# Swap by swap: a nanobody against a bacterial DUF501 protein

The target is a bacterial protein containing a DUF501 domain, and the sequence here may cover only that domain.

Target sequence: MVSEYEMKILAEQLGRLPREVRAIERYCPLGHPQVIRVYPLIGEKPFPTLFWLTCPSLIQQISRLEYQGVIEIVERLVQVDVSFRARYHKDHRTYITERWAELSEDDRRWVEAKGLRLVFMERGIGGVRDWDTVKCLHMHYAHHQARENVIGRWLDDHYAIVECQAKS

The site is mostly helical. It includes target Q13 and L14, the stretch from P56 to I71, and H138 and M139, along with W52 on a strand and loop residues such as R16 and F47.

Starting nanobody (VHH): QVQLVESGGGLVQAGGSLRLSCAASGSLFSISSMGWYRQAPGKQRELVAAIFFDGGTEYADSVKGRFTLSRDNAKNTVYLQMNSLKPEDTAVYYCNVRSILEYWGQGTQVTVSS

Modelled complex:
């Protein structure tokens, strides 16, 4: 599905070759990979993060927001705004459903045999056990870029996050 | 897994200097940003300084002009040069890495006596 050429670009973007890439879900306006979908079992260990940002510019912009305290702002919003919280919890459920469906039938049986099913069914976006908390904005923004995510949309509504662009 | 090892904390008199180091071991994505937070007793953890993979920096207002953050990408290490230290700088300082994933160090104590 992902070409050798595209895998080289991803390795340059990330500084190492990513494992278990299933698809490039979004390209930036210059045609560079921006979001990838990753298989949620790497080796024999759960990797509950389904979508990753790969664009260095987006990753840096999101990291800046994290250092500026935006995680705490959004977490407060989840905790005090009933409507926002309901949409946020729906995002976790949708994500969990898609992540479970990504596993092959054999890997689902393996996960169940190892007693790991609850990791896949209860860990939300960012690996949180408590769905009223927010751990990482990168994963919500990746989810927003690939699907729908209330935090990612809120970030776009409140900050000037820009995709990669030609210099001139 | 990534482990963060902080060093350089200690006791210093007001007006003195310390240099904190944080070395990341293991496999980091090259697009990682690194920073320092601090937490004084009874207070919330607060950002001190962050350095992004492109070299850009961000500092808390309370430390601007006194603290300088630098990064050695070849060693995956950040250095926080802390000058003109004040008693209010007393805290546990935590190293942090932000990328697609987030990592925290165990913390190093900095104590500034008057």
């Amino acid at each position: 599905m992902v070409s050798e050429y595209e895998m080289k670009i991803l390795a340059e973007q990330l500084g190492r070759l990513p494992r278990e890439v299933r698809a490039i879900e979004r390209y930036c306006p210059l045609g560079h990979p921006q979001v990838i979908r990753v298989y949620p079992l790497i080796g024999e260990k759960p990797f509950p993060t389904l979508f990753w940002l790969t664009c260095p510019s987006l990753i840096q912009q999101i990291s800046r927001l994290e250092y500026q305290g935006v995680i705490e702002i959004v977490e407060r919003l989840v905790q005090v705004d009933v409507s926002f919280r309901a949409r946020y919890h729906k995002d976790h459920r949708t994500y969990i459903t898609e992540r479970w469906a990504e596993l092959s039938e054999d890997d689902r049986r393996w996960v169940e045999a190892k007693g790991l099913r609850l990791v896949f069914m209860e860990r939300g976006i960012g690996g949180v056990r408590d769905w009223d908390t927010v751990k990482c904005l990168h994963m919500h923004y990746a989810h927003h870029q690939a699907r729908e995510n209330v935090i990612g949309r809120w970030l776009d509504d409140h900050y000037a996050i820009v995709e990669c662009q030609a210099k001139s | 897994q990534v482990q963060l090892v902080e060093s350089g904390g200690g006791l210093v008199q007001a007006g003195g200097s310390l240099r904190l180091s944080c070395a990341a071991s293991g496999s980091l994505f090259s697009i990682s940003s690194m920073g320092w937070y601090r937490q004084a007793p009874g207070k919330q953890r607060e950002l001190v300084a962050a350095i992004f993979f492109d070299g850009g920096t961000e500092y808390a207002d309370s430390v601007k002009g006194r603290f300088t953050l630098s990064r050695d990408n070849a060693k995956n290490t950040v250095y926080l040069q802390m000058n003109s230290l004040k008693p209010e700088d007393t805290a546990v300082y935590y190293c942090n890495v932000r990328s697609i994933l987030e990592y925290w160090g165990q913390g190093t104590q900095v104590t500034v006596s008057s």

Numbering runs sequentially along each chain and follows no antibody scheme. All structures and binding effects described here are computed predictions, with nothing measured. In each round, a script makes one or more swaps in the incumbent, the best design so far, and the variant is compared with it.

## Round 1: S99G

With S99G in CDR3, predicted affinity increases, and the variant becomes the incumbent. Binder S99 hydrogen-bonds to target H138 through its backbone, so glycine can keep that bond. Elsewhere, binder I100 gains contact with target L14, and binder S27 settles against target R16. Glycine allows backbone angles that other residues resist, which may help the loop seat itself.

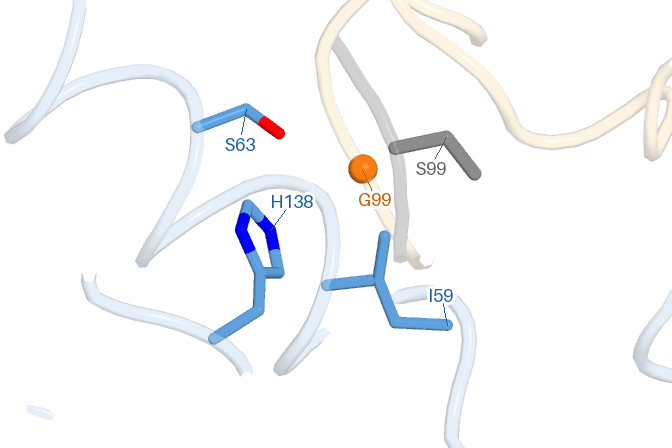
S99G beside target I59, S63 and H138, with the old side chain in gray, the new one in orange and target residues in blue. Throughout, dashed lines are the polar contacts of just the one model drawn; only those that persist from model to model count as bonds in the text.

## Round 2: F53I

F53I in CDR2 leaves the ranking about level, so the incumbent stays. The phenylalanine only grazes target Q60, while isoleucine rests against it more fully. Binder S30 adds a hydrogen bond to the backbone of target L14, but binder S27 loses its packing with target R16. These small changes may cancel out.

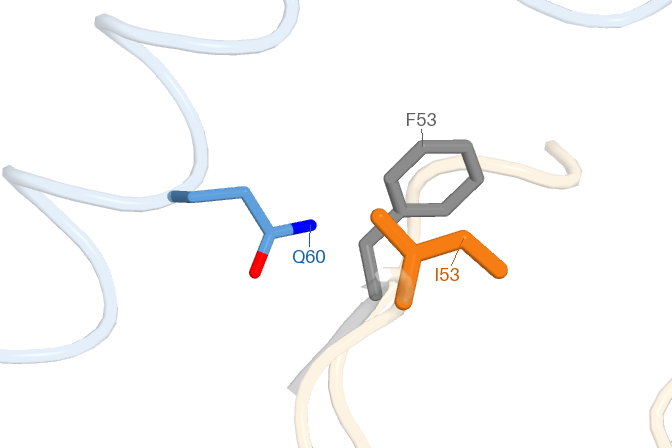
F53I next to target Q60.

## Round 3: E102T

E102T in CDR3 is favored by the calculation and is carried forward. The glutamate lies at the edge of the site, just reaching target K135, and threonine makes similarly faint contact with target C136. Binder S27 also gives up its packing with target R16. The contacts do not explain this gain.

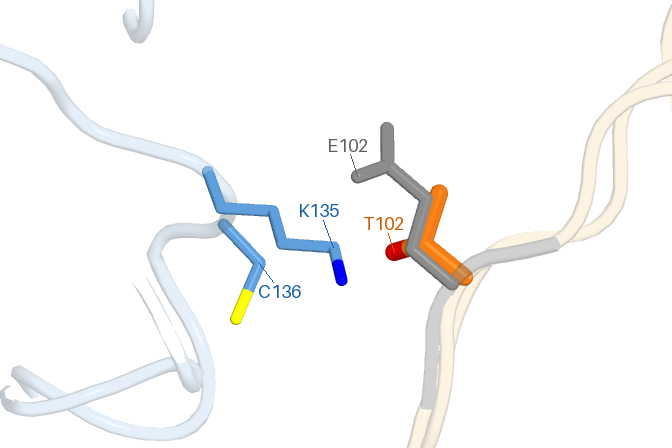
E102T with target K135 and C136.

## Round 4: A50W

A50W in CDR2 ranks far lower and is dropped. Binder A50 puts a single methyl group against target Y67, and with tryptophan there, the nanobody cannot be placed reliably on the target. The likely reason is crowding, since an indole would need space that the tyrosine occupies.

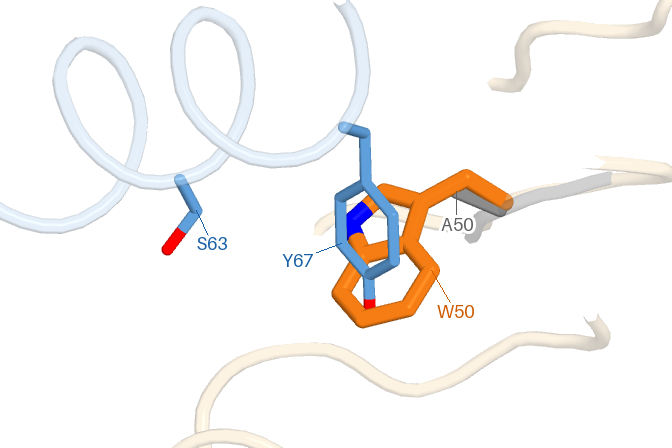
A50W laid onto the incumbent's pose, with target S63 and Y67.

## Round 5: S30A

The predicted effect of S30A in CDR1 is neutral, and serine stays. Alanine preserves the backbone-to-backbone hydrogen bond with target L14 but loses the side-chain bond to that residue's backbone. The hydroxyl apparently adds little, perhaps because water can satisfy it about as well.

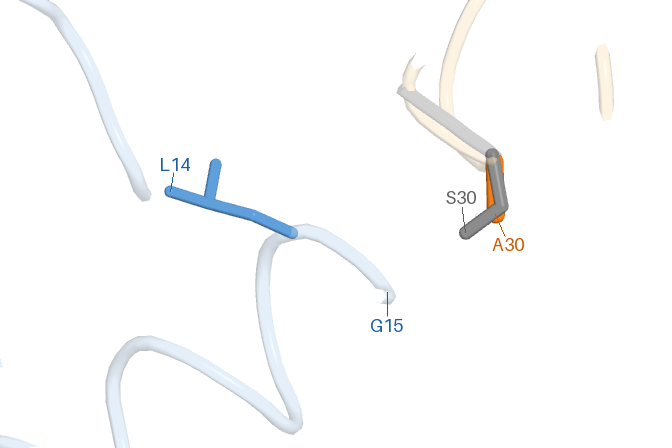
S30A beside target L14 and G15.

## Round 6: I31M+R98V

Under I31M+R98V, predicted affinity decreases sharply, and neither swap is kept. In CDR1, methionine still meets target P56 and I59 but trades L14 for Q13. In CDR3, valine stays against target Y67 and picks up S63 and H138, while losing the arginine's packing and salt bridge with target E66. Binder S27 also loses its hydrogen bond to target R16, and binder D54 its packing with target Q60.

Taking the charged partner away from target E66 is a plausible cause, but the blame cannot be divided between the swaps.

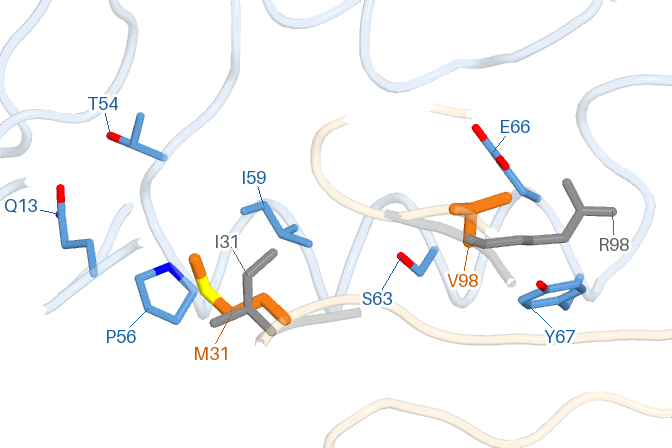
I31M+R98V among target Q13, P56, I59, S63, E66 and Y67.

## Round 7: S33V

S33V in CDR1 is strongly disfavored by the calculation, so the incumbent holds. The serine only skims target S63 and Y67, yet the valine variant has no dependable binding pose. A residue with little contact can still sit in a tight space, and a branched side chain may not fit this close to the helix.

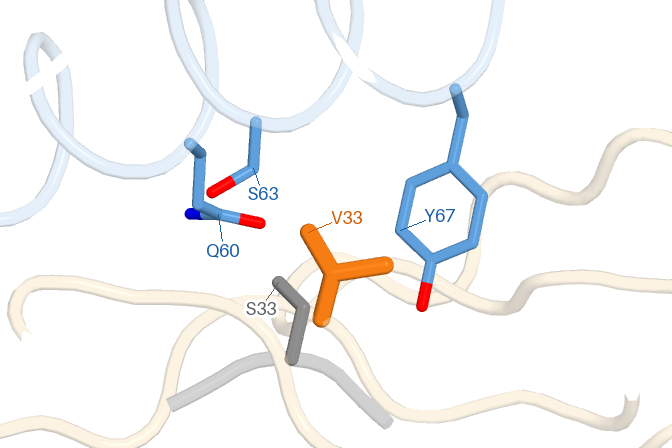
S33V with target Q60, S63 and Y67.

## Round 8: I31F+F52L

I31F+F52L is far inferior by the score and is discarded. Binder I31 normally lies in a hydrophobic patch of target L14, P56 and I59, while binder F52 spreads across target Q60, S63, R64 and Y67. The variant's placement is too uncertain to give new contacts. A ring could crowd the first patch, or leucine could cover too little of the second, and this round cannot tell which matters.

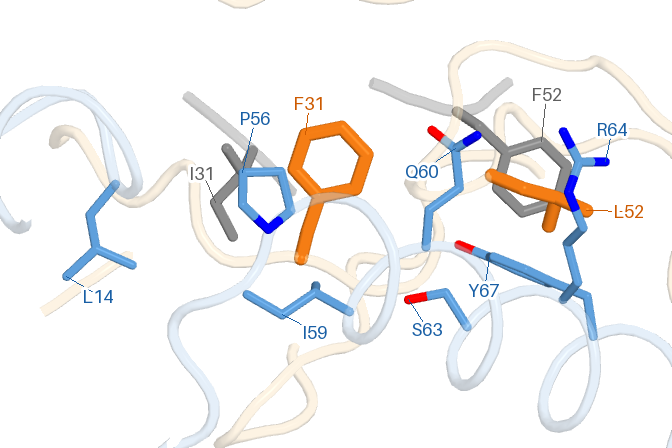
I31F+F52L laid onto the incumbent's pose, with target L14, P56, I59, Q60, S63, R64 and Y67.

## Round 9: G56S+L101F

G56S+L101F ranks higher, and both swaps pass into the incumbent. In CDR2, G56 has no stable partner, whereas serine hydrogen-bonds to target R64. In CDR3, L101 hardly reaches target M139, whereas phenylalanine nestles against target F47, W52 and M139.

An aromatic ring suits this cluster of rings and methionine, just as a hydroxyl suits the hydrogen-bond donors of arginine. Either swap or both could supply the gain.

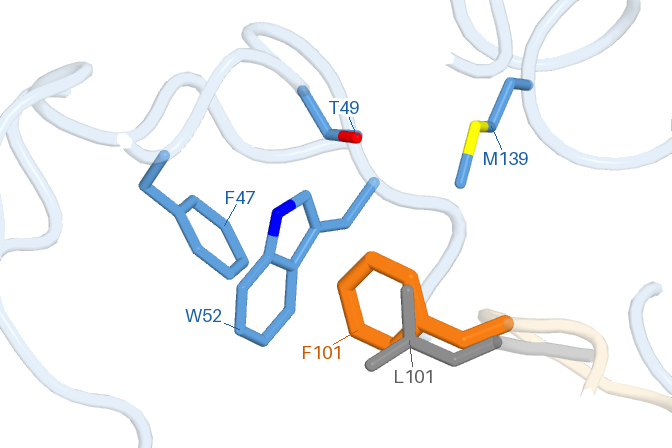
L101F among target F47, T49, W52 and M139.

## Round 10: S30G+S32P

S30G+S32P in CDR1 ranks about the same and is not adopted. Glycine keeps the main-chain bond to target L14 and loses the hydroxyl's bond, while binder position 32 has no lasting contact before or after. Binder I31 leaves target L14, P56 and I59, and binder F29 gains target P18. The loop seems able to rearrange at little net cost.

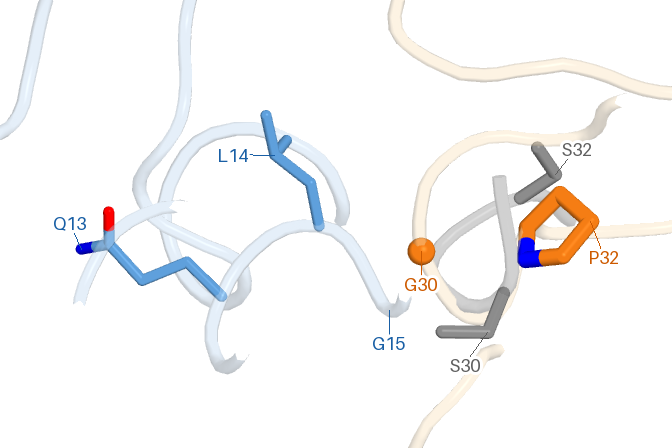
S30G+S32P near target Q13, L14 and G15.

## Round 11: S33G+F53I

Predicted affinity is essentially unchanged by S33G+F53I, so the incumbent remains. Binder G33 forms a backbone hydrogen bond to target Y67, while position 53 exchanges packing with target P56 for a light touch on Q60. Binder I31 again leaves its hydrophobic patch. In possible compensation, binder F29 reaches target P18, and binder S30 leans on target L14 and bonds to the backbone of G15.

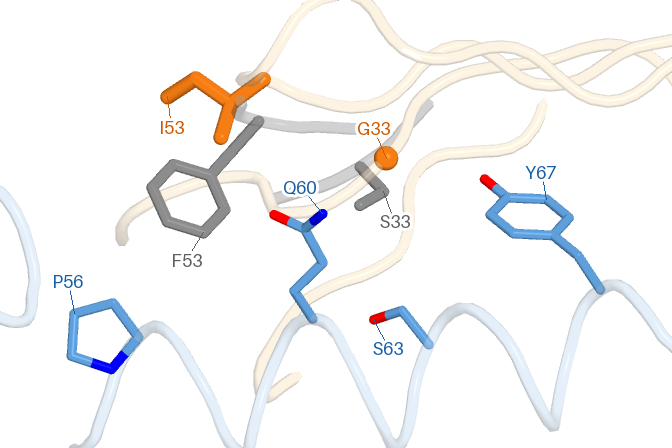
S33G+F53I with target P56, Q60, S63 and Y67.

## Round 12: E58A+R98L

The predicted effect of E58A+R98L is strongly negative, and the pair is rejected. In the incumbent, binder E58 forms a salt bridge with target R64, and binder R98 forms another with target E66 while lying against Y67. The swaps remove both charges, and no trustworthy pose emerges.

As in round 6, replacing binder R98 with a hydrophobic residue accompanies a large loss. That suggests the arginine matters, although neither round changes it alone.

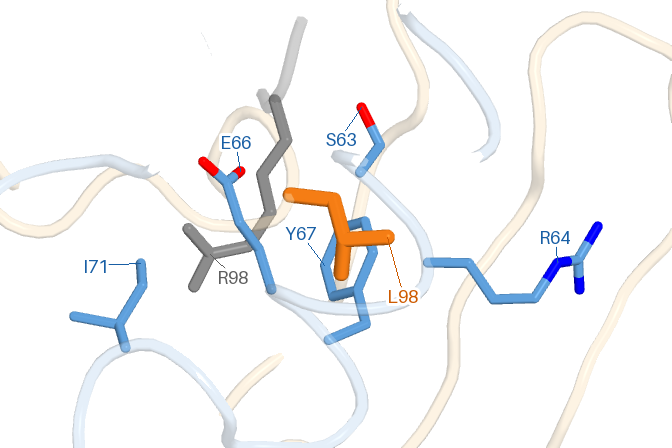
R98L laid onto the incumbent's pose, with target S63, R64, E66, Y67 and I71.

## Round 13: L28I

L28I in CDR1 is neither favored nor disfavored by the calculation, and leucine stays. Neither isomer holds a steady contact with the target, which fits the flat result. Binder F53 slips away from target P56 at no evident cost.

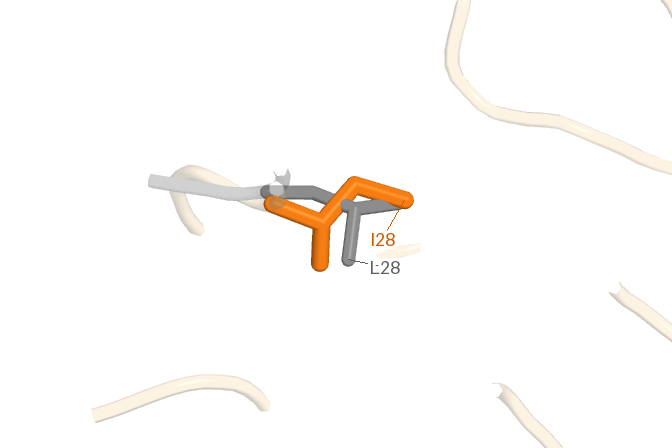
L28I, with no target residue close enough to be drawn.

## Round 14: F101R

Predicted affinity decreases with F101R, so phenylalanine is retained. Its ring lies against target F47, W52 and M139, whereas arginine merely brushes F47. Neighboring binder I100 also loses contact with target I59. A charged, flexible side chain appears to be a poor match for this nonpolar cluster. This supports a role for binder F101, though it does not show how round 9's gain is shared.

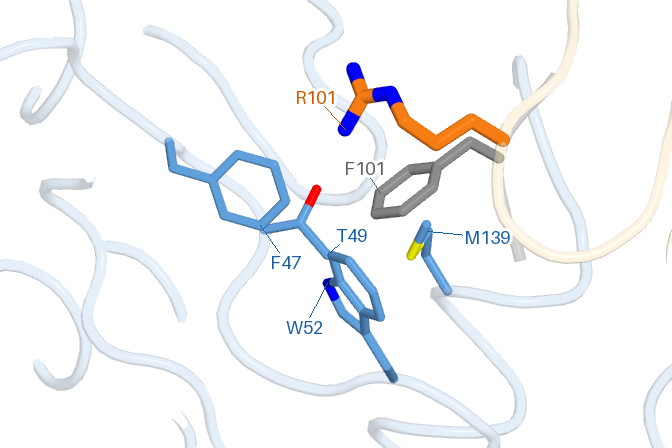
F101R among target F47, T49, W52 and M139.

## Round 15: S33G

On its own, S33G roughly ties with the incumbent and is not carried forward. The backbone bond to target Y67 reappears in place of serine's faint contacts with S63 and Y67. Binder I31 lets go of target L14, P56 and I59, but binder S30 moves against L14, binder S32 against I59 and binder F29 against target P18. Together with round 7, this suggests that position 33 can shrink but has little room to grow.

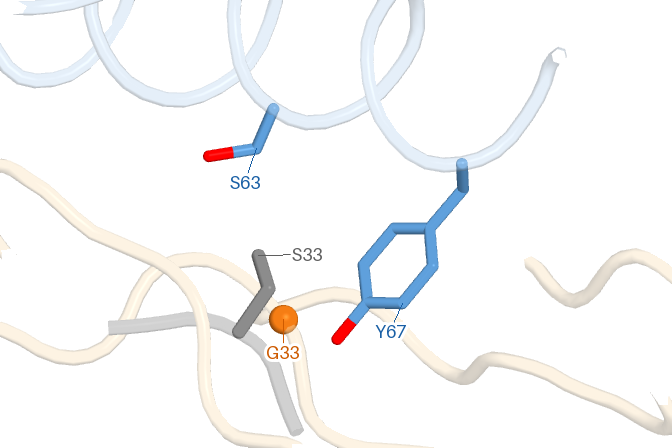
S33G beside target S63 and Y67.

## Round 16: S32P

S32P alone has no clear predicted effect, and the incumbent stands. Neither residue engages the target steadily. Binder I31 loses target L14 and P56, and binder S30 loses its side-chain bond to the L14 backbone. Meanwhile, binder F29 gains target P18, and binder N96 adds a backbone bond to target Y67. The loop apparently accommodates proline by trading contacts.

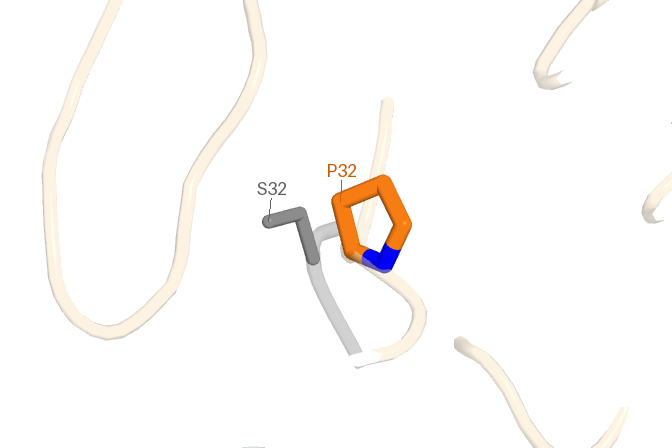
S32P, with no target residue near enough to show.

## Round 17: M34V

M34V in CDR1 is inferior by the score and is set aside. Both residues make only marginal contact with target Y67, so the explanation probably lies elsewhere. Binder F29 loses target L14, R16 and W52. Binder L28 moves onto L14, and binder S33 and N96 gain backbone bonds to target Y67, evidently without making up the difference.

The residue at binder position 34 usually points into the nanobody core, so valine may shift the loop from beneath. The neutral CDR1 rearrangements all preserve the contacts of binder F29, which suggests it is the loop's more important anchor.

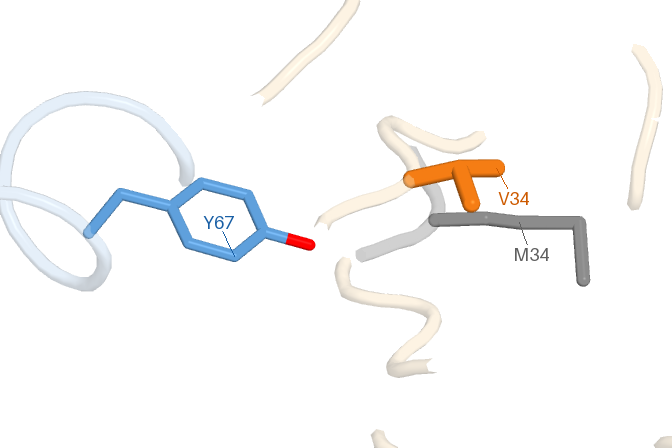
M34V near target Y67.

## Round 18: S27Q+A50L

S27Q+A50L ranks lower, leaving the incumbent in place. Glutamine replaces a backbone bond to target R16 with a side-chain bond and packing, and leucine still meets target Y67. However, binder G35 loses its backbone bond to Y67, binder D54 its backbone bond to target Q60, and binder F52 its contact with target S63. Extra bulk at position 50 may wedge the nanobody off the helix, in line with A50W, but S27Q is not tested separately.

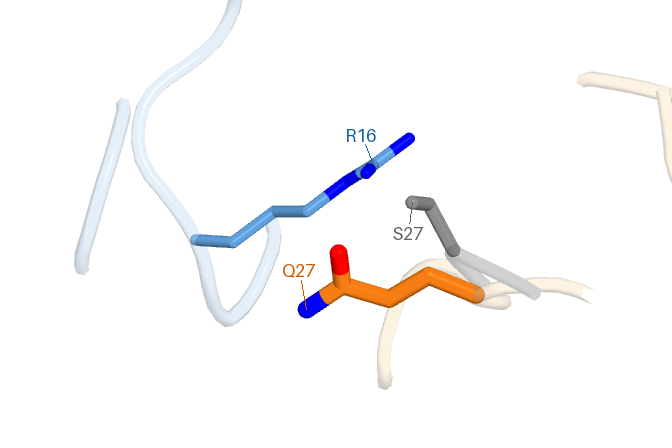
S27Q beside target R16.

## The final design: G56S+S99G+L101F+E102T

The best design is the incumbent from round 9, which ranks far higher than the start and has a confidently predicted interface.

Final sequence: QVQLVESGGGLVQAGGSLRLSCAASGSLFSISSMGWYRQAPGKQRELVAAIFFDGSTEYADSVKGRFTLSRDNAKNTVYLQMNSLKPEDTAVYYCNVRGIFTYWGQGTQVTVSS

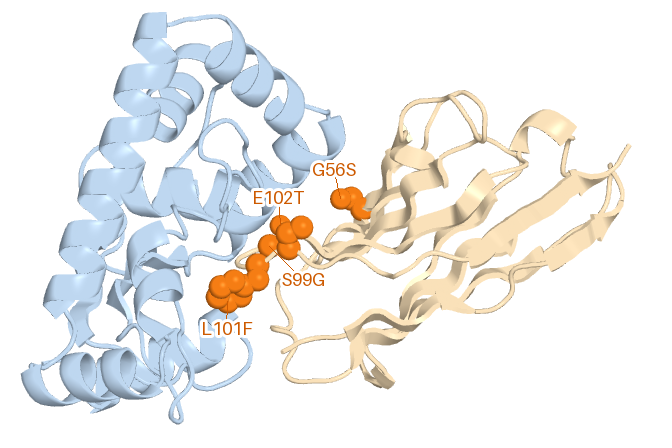
The whole final complex, with the target in pale blue, the binder in pale orange and the side chains that differ from the start as orange spheres.

## What this target wants from a binder

The predictions favor a close fit around target Y67, provided by binder Y37, L47, A50, F52, N96 and R98 and the backbone of G35. They prefer small residues nearby: alanine at position 50, and serine or glycine at 33. Along the same helix, the favored design pairs binder R98 with target E66, and binder E58 and S56 with target R64, although none of these is tested alone.

In CDR3, the calculation favors glycine at 99, threonine over glutamate at 102, and an aromatic ring at 101 facing target F47, W52 and M139. In CDR1, it appears to favor keeping F29 against target L14, R16 and W52. Binder positions 28, 30, 32 and 53 tolerate the swaps tried, without gaining from them.

For predicted affinity, avoid bulk at binder positions 33 and 50, arginine at 101 and valine at 34. Be wary also of removing the salt bridges or changing binder I31 and F52, since the paired swaps that do so all rank far lower.